# Mutations in a minibinder against a Thermococcus nucleotidyltransferase

Target, a nucleotidyltransferase from Thermococcus: MGIRMRKPIIINRELSELDKFVLNVVELIGKYAPYVIVSGYVTILFGRSRGTEDVDFVIERVSEEGFLKMCDEARLRGFEFLNPEDCGGLYEMLLQRMGIRMARQGEIIPNAEIKFPKDYFHREALEKRIPVELSGRRIYISPIELQIAYKLYLGSDKDFEDAFFLYELFKEELDWVMLREYAKRLNVEVSF

Starting binder: GKIVYLNQREGIEELIARLKEYLPSFTDKQAKEAIRKAWGMIPSSEVDIEEFIQFVLKQLAKQ

A model of the two together, with the target as the first chain:
């Protein structure tokens, strides 16, 4: 049952520099589109110690006009894109199922990799996104069940460790019907 | 080759140092900017250090 996962997950802690970056990005992106944070930051959010400083966002497809406004506001907020394209070219990259990378001006990391939904799993992450209150500020992440299944699908040692970490942390609250359905669609087995 | 991670500070620092071995006149800022632009052209955060440096050098030659 997804009812227990509808309430915000509450995290009260001192914000890391990566957390601050994420909150700043969310403040921008959330004005223009529904979004969901996926992959590695989800495990960092719940306490996994990792040195990686990129954060994966899936955002609802927006019109070119909407994207150009977001792109312009990003620069006004002190962001810039690593990709060599202008804003129109960045939009074309998104339409072609490519990710674009946004960071603070002059910086390489932290950065946000931003994508439009490419498949069922991206759409599902957006549709079933769950709220997190990070020290009083709202962000949205992929369902834990989907994160576990998708990391098992990706299959690196690091991905498996992340999946196991989330499983151990949430195993008393997991919707096993959802988890097994996602695993079936990804053609992976859930085995810890 | 050695693998480095662009999404980690240690990986970026190692790439800056390596690039400056090829381009001793580059400041850290110049090396960082070259690495930044090159990363914006590839889909991965995990790279072979020598392959990535050669890619950076190729881009600097104004391909």
């Amino acid at each position: 049952m997804g009812i227990r996962m509808r309430k915000p997950i509450i995290i009260n802690r001192e914000l890391s520099e990566l957390d601050k970056f994420v909150l700043n990005v969310v403040e921008l992106i959330g004005k223009y589109a529904p979004y969901v944070i996926v992959s590695g930051y989800v495990t960092i959010l719940f306490g996994r110690s990792r040195g990686t400083e990129d954060v994966d966002f899936v955002i609802e497809r927006v019109s070119e006009e909407g994207f150009l406004k977001m792109c312009d506001e990003a620069r006004l907020r002190g962001f810039e894109f690593l990709n060599p394209e202008d804003c129109g070219g960045l939009y074309e990259m998104l339409l072609q199922r490519m990710g674009i990378r946004m960071a603070r001006q002059g910086e390489i990391i932290p950065n946000a990799e931003i994508k439009f939904p490419k498949d069922y799993f991206h759409r599902e992450a957006l549709e079933k996104r769950i709220p997190v209150e990070l020290s009083g500020r709202r962000i949205y992440i992929s369902p834990i069940e989907l994160q576990i299944a998708y990391k098992l699908y990706l299959g690196s040692d690091k991905d498996f460790e992340d999946a196991f970490f989330l499983y151990e942390l949430f195993k008393e609250e997991l919707d096993w019907v959802m988890l097994r359905e996602y695993a079936k669609r990804l053609n992976v087995e859930v085995s810890f | 080759g050695k693998i480095v991670y662009l999404n980690q500070r240690e990986g970026i620092e190692e790439l800056i140092a390596r690039l400056k071995e090829y381009l001793p006149s580059f400041t850290d800022k110049q090396a960082k900017e070259a690495i930044r632009k090159a990363w914006g052209m590839i889909p991965s955060s995990e790279v072979d250090i020598e392959e990535f440096i050669q890619f950076v050098l190729k881009q600097l030659a104004k391909q």

All structures and outcomes described here were computed, and none was measured.

Round 1. Gly40Asn added a side chain in the binder's second helix, where the glycine backbone had hydrogen-bonded to target Asn83. Predicted binding was much weaker, and the starting design remained the parent. The variant could not be placed reliably on the target, so its contacts were unknown. Possibly the helix approached the target too closely here to accommodate a side chain.

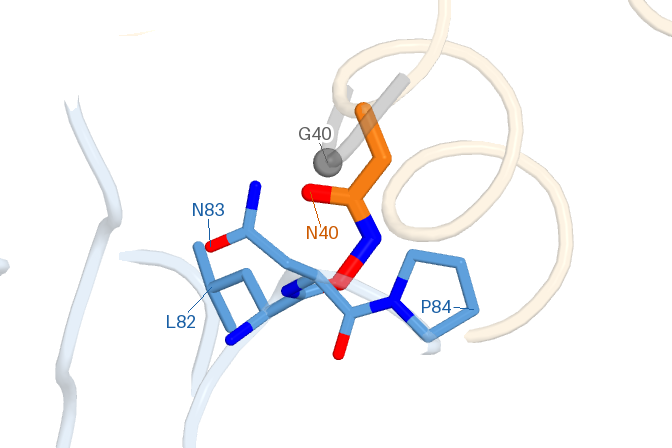
Gly40Asn beside target Leu82, Asn83 and Pro84, with the old residue in gray, the new one in orange and target residues in blue. In every panel, a dashed line is a polar contact in that particular model; the text follows the consensus of the predictions, so the two can differ.

Round 2. Asn7Ile changed a binder loop residue that lay against target Thr52 and Asp54, hydrogen-bonded to Asp54 and paired its backbone with that of Glu53. The mutation was predicted to destabilize the complex severely and was dropped. No dependable binding geometry emerged. An isoleucine side chain cannot form hydrogen bonds and probably suited this acidic patch poorly.

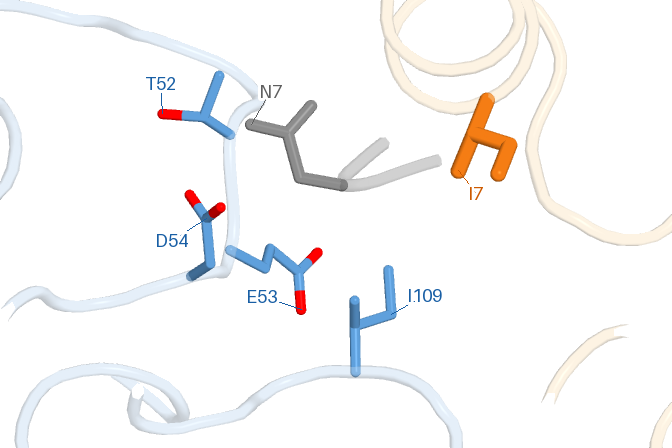
Asn7Ile superimposed on the parent's pose, with target Thr52, Glu53, Asp54 and Ile109.

Round 3. Arg36His replaced an arginine in the binder's second helix that formed a salt bridge with target Glu80, hydrogen-bonded to the Glu107 backbone and rested against Leu82 and Ile108. The variant underperformed badly in silico and was discarded. Its position on the target was uncertain. Histidine, shorter and mostly uncharged, presumably could not span the same polar partners.

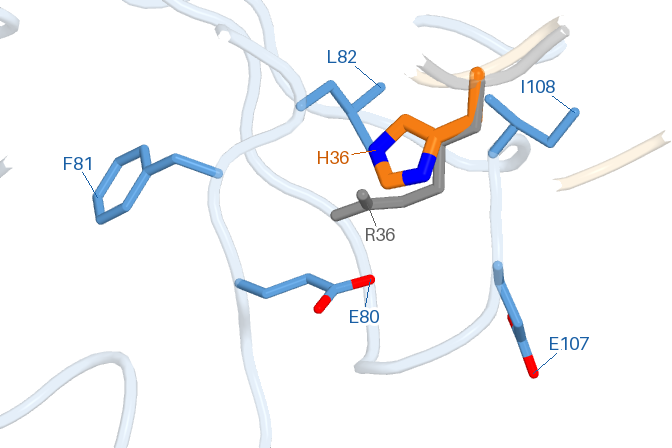
Arg36His with target Glu80, Phe81, Leu82, Glu107 and Ile108.

Round 4. Arg9Asn altered the binder's first helix, where arginine formed a salt bridge with target Glu53 and leaned on Ile109. By the model, this variant was far less likely to bind, so Arg9 stayed. No reliable complex was obtained. Loss of both positive charge and reach was a plausible cause.

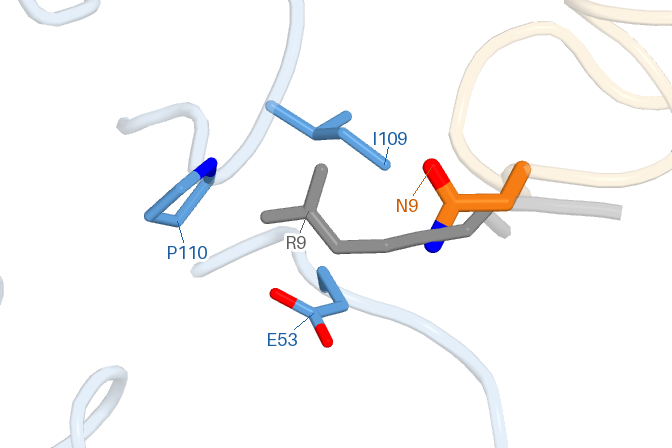
Arg9Asn with target Glu53, Ile109 and Pro110.

Round 5. Arg9Tyr put an aromatic ring in place of the same arginine, the partner of target Glu53 and Ile109. Predicted binding was again much weaker, and the parent was retained. The binding mode was unresolved. Since a large neutral residue had failed like a small one, bulk alone seemed unable to replace a flexible, positively charged side chain.

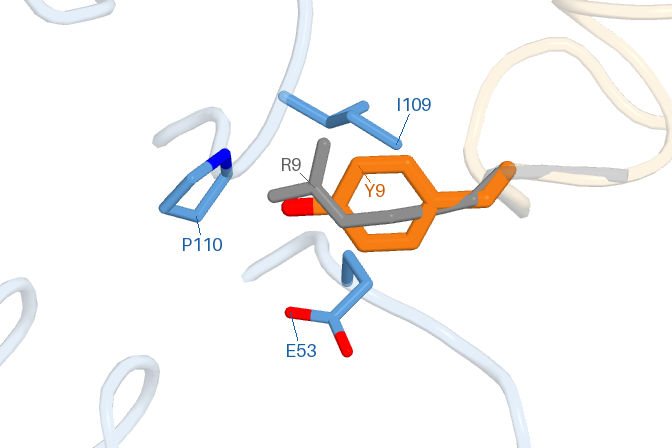
Arg9Tyr with target Glu53, Ile109 and Pro110.

Round 6. Ile12Met changed a residue of the binder's first helix that nestled against target Ile108 and Ile109. The variant was expected to be a far weaker binder and was not kept. It gave no trustworthy placement. Methionine is also hydrophobic, which suggested that the compact, branched shape of isoleucine mattered, either against the target loop or within the binder's own fold.

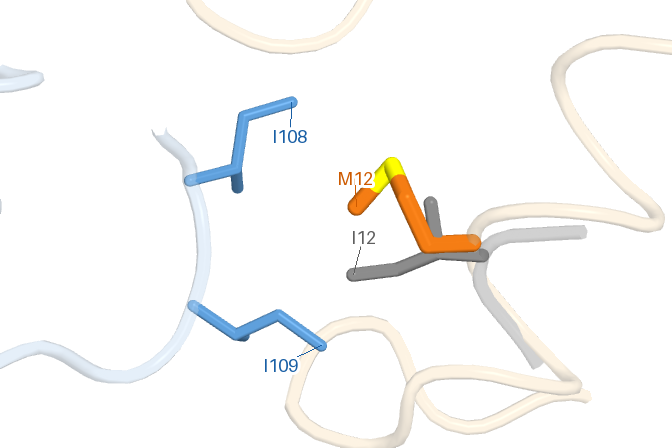
Ile12Met with target Ile108 and Ile109.

Round 7. Ser45Ala removed the hydroxyl from a binder loop residue that only grazed target Asp54. The mutation was predicted to stabilize the complex, and the variant became the parent. Ala45 made the same marginal contact, so the interface did not explain the gain. An effect on the loop's conformation was one possibility.

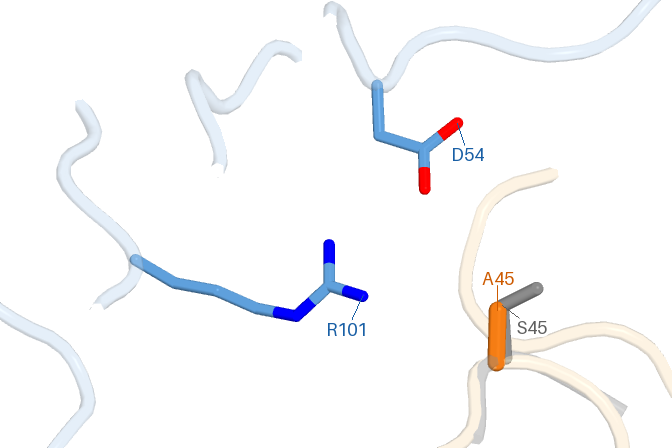
Ser45Ala with target Asp54 and Arg101.

Round 8. Asn7Lys introduced a positive charge where the binder's asparagine had touched target Thr52 and hydrogen-bonded to Asp54 and the Glu53 backbone. It underperformed the parent by a wide margin in silico and was rejected. Lys7 kept the backbone bond and formed salt bridges with target Asp54 and Glu113. Elsewhere, binder Arg36 reached target Gly106, and the backbones of binder Trp39 and Ile42 hydrogen-bonded to target Arg101. However, binder Arg9 and Trp39 lost their packing against target Glu53 and Ile109, respectively. Taken with Asn7Ile, this suggested that the site depended on the fit of a short polar amide, which charge pairing could not replace.

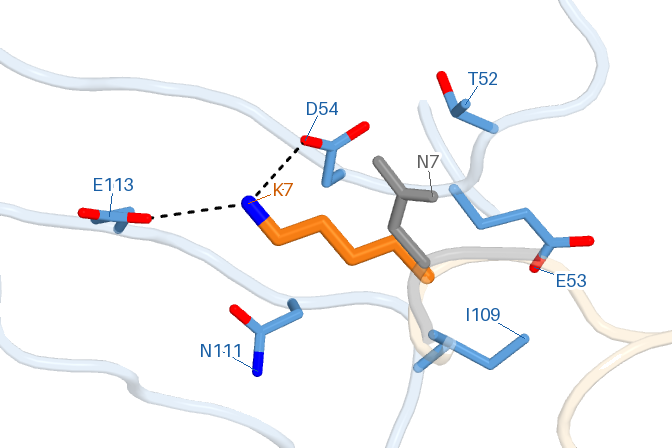
Asn7Lys with target Thr52, Glu53, Asp54, Ile109, Asn111 and Glu113.

Round 9. Arg36Phe exchanged the binder arginine that, in this parent, paired with target Glu80, contacted Leu82 and Ile108, and hydrogen-bonded to the backbones of Phe81 and Glu107. Predicted binding fell sharply, and Arg36 was retained. The model found no convincing arrangement for the variant. A phenyl ring might cover the hydrophobic residues, but it could supply neither the salt bridge nor the hydrogen bonds.

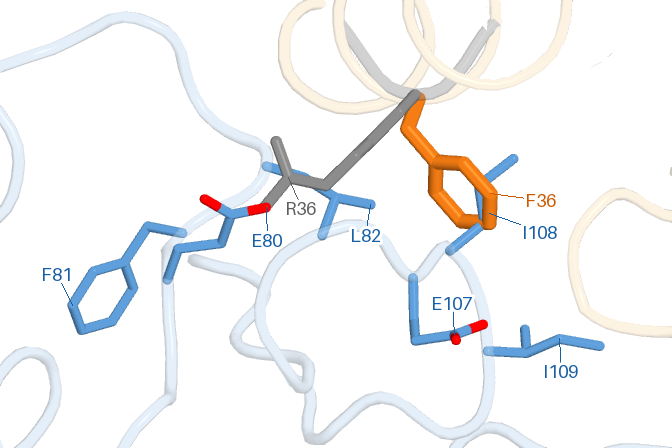
Arg36Phe overlaid on the parent's pose, with target Glu80, Phe81, Leu82, Glu107, Ile108 and Ile109.

Round 10. Trp39Phe shrank an aromatic residue in the binder's second helix that had contacted target Leu82, Arg101, Ile108, Ile109 and Asn111. The variant was expected to be a stronger binder and became the parent, carrying Ser45Ala/Trp39Phe. Phe39 kept the contacts with Leu82, Arg101 and Ile108 but gave up the others. Binder Arg36 now also touched target Gly106, while binder Arg9 no longer packed against target Glu53. The smaller ring may have let the helix settle more comfortably onto the hydrophobic patch.

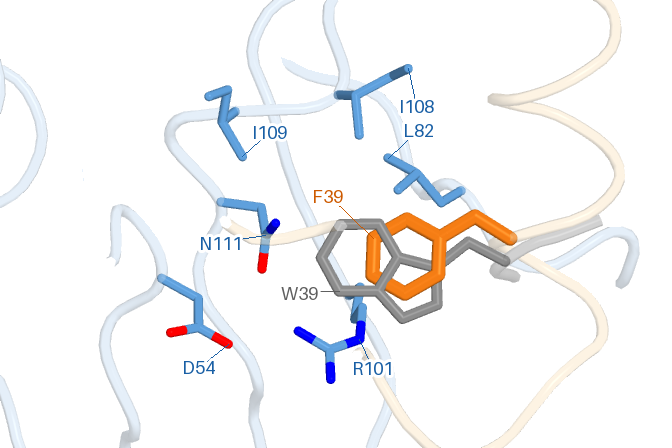
Trp39Phe with target Asp54, Leu82, Arg101, Ile108, Ile109 and Asn111.

Round 11. Lys58Glu reversed a charge in the binder's third helix, at a position with no persistent target contact. Predicted binding was essentially unchanged, and the mutation was not adopted. Glu58 also stayed clear of the target, which probably explained why its charge mattered little.

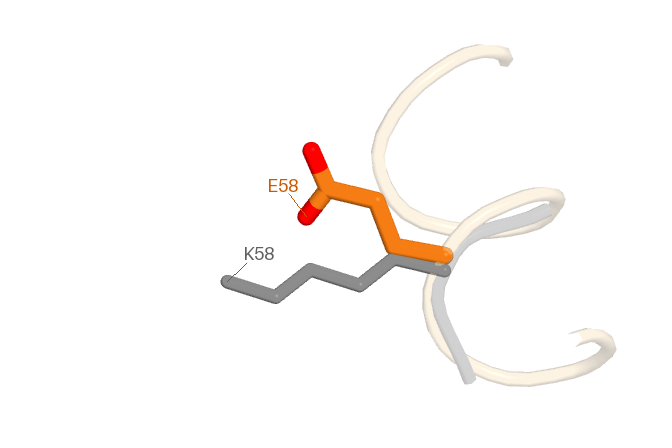
Lys58Glu, with no target residue near enough to be drawn.

Round 12. Arg36Asn shortened the binder side chain that now lay along target Glu80, Leu82, Gly106, Glu107 and Ile108, with a salt bridge to Glu80 and a hydrogen bond to the Glu107 backbone. The model made this variant much less likely to bind, and the parent stood. Its contacts could not be assigned with confidence. With histidine, phenylalanine and asparagine all disfavored, the site appeared to need arginine's combination of length, charge and hydrogen-bond donors.

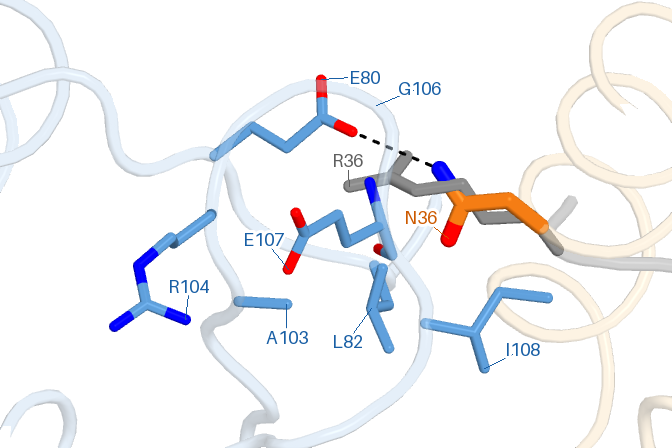
Arg36Asn with target Glu80, Leu82, Ala103, Arg104, Gly106, Glu107 and Ile108.

Round 13. Pro43Ala replaced a binder loop proline that only brushed target Arg101 and Glu113. The variant performed about as well as the parent in silico, and Pro43 was left in place. Ala43 retained a faint contact with Arg101. Neither proline's rigidity nor its proximity to Glu113 seemed important.

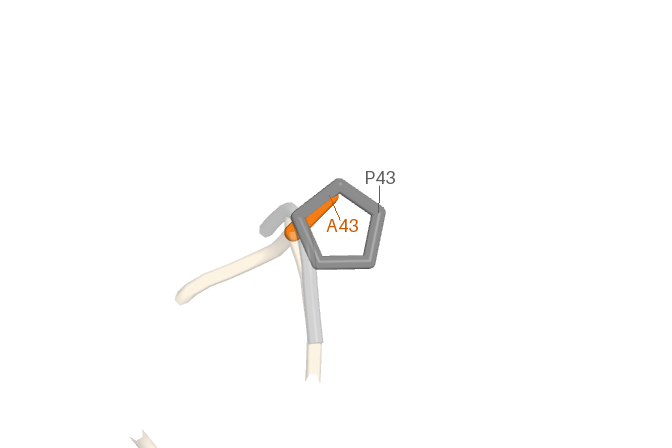
Pro43Ala, with no target residue within drawing range.

Round 14. Gly40Ile placed a branched hydrophobic residue where the binder backbone hydrogen-bonded to target Asn83. The mutation was predicted to destabilize the complex and was not carried forward. Ile40 pressed against target Leu82, Asn83 and Arg101, but the hydrogen bond disappeared. Binder Arg36 also lost its packing against target Gly106 and Glu107, as did binder Met41 against target Pro84. The side chain probably propped the helix away from the surface.

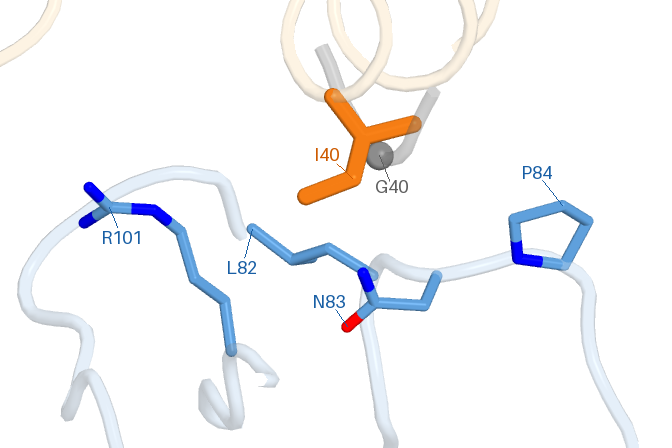
Gly40Ile with target Leu82, Asn83, Pro84 and Arg101.

Round 15. Gly40Val put a smaller branched residue at the same glycine, the hydrogen-bond partner of target Asn83. Predicted binding was much weaker than the parent's, so glycine stayed. Val40 touched target Leu82 and Asn83 without the hydrogen bond, and binder Arg36 and Met41 lost their packing against target Glu107 and Pro84, respectively. Crowding was again the likely cause. The penalty did not simply follow size, however, and isoleucine may have recovered some of its cost by reaching target Arg101.

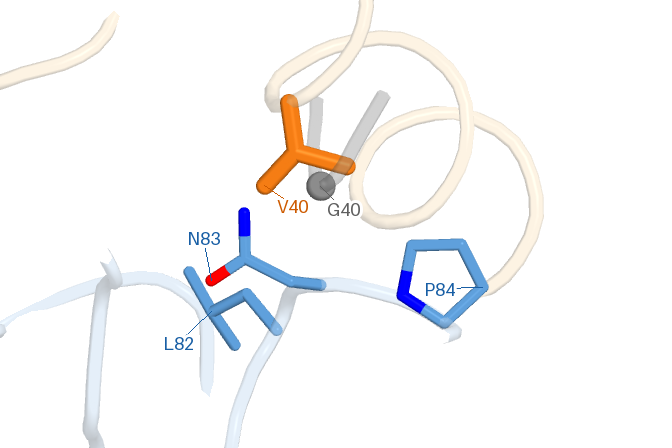
Gly40Val with target Leu82, Asn83 and Pro84.

Round 16. Tyr5Asp introduced a small acidic residue into the binder's first strand, where tyrosine had made no lasting contact with the target. The variant outperformed the parent in silico and replaced it. Asp5 only skimmed target Thr52, while nearby binder Asn7 lost its contact with Thr52 and gained a hydrogen bond to target Asn111. The benefit may therefore have been indirect, arising from a small repositioning of the Asn7 loop.

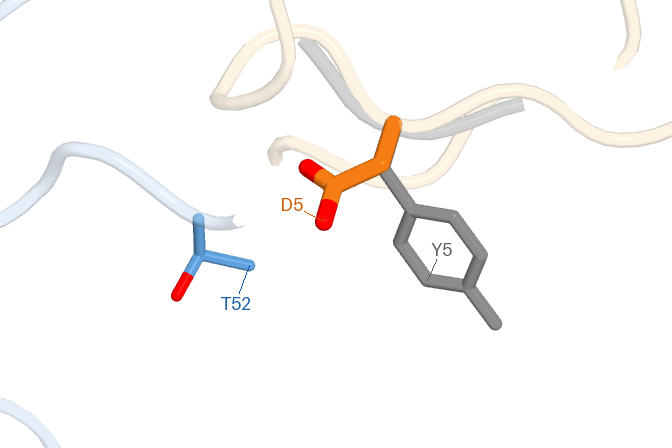
Tyr5Asp with target Thr52.

The best design overall was Tyr5Asp/Trp39Phe/Ser45Ala. It was expected to be a far stronger binder than the starting design, and its interface was modelled with confidence.

Final binder: GKIVDLNQREGIEELIARLKEYLPSFTDKQAKEAIRKAFGMIPSAEVDIEEFIQFVLKQLAKQ

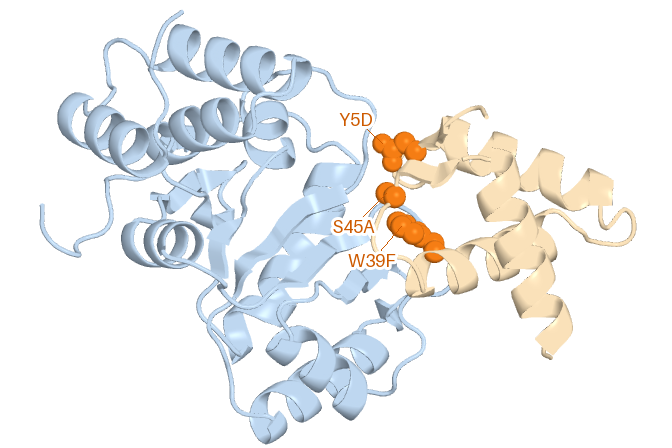
The final complex, with the target in pale blue, the binder in pale orange and the Tyr5Asp/Trp39Phe/Ser45Ala side chains as orange spheres.

The predictions favored a binder whose second helix lay close against the target surface around Leu82 and Ile108. Binder position 36 called for arginine, reaching target Glu80 and the Glu107 backbone. At position 39, phenylalanine suited target Leu82, Arg101 and Ile108 better than tryptophan, and position 40 was best left as glycine, with its backbone bonded to target Asn83. Binder Lys32, paired with target Glu107, and Met41, against target Pro84, flanked these residues but were not varied.

Outside that helix, the model preferred the short amide of binder Asn7 beside target Glu53, Asp54 and Asn111, and the branched Ile12 against target Ile108 and Ile109. Binder Gln8, also untested, rested on target Gly51 and Thr52. Binder Arg9 tolerated neither replacement in the starting design, although it was not among the final design's main contacts. At the interface edge, Asp5 and Ala45 were favored, whereas the mutations at positions 43 and 58 made little difference. The predictions argued against neutral residues at position 36, side chains at position 40, and new salt bridges or hydrophobic contacts gained at the expense of the close fit around Asn7 and Gly40.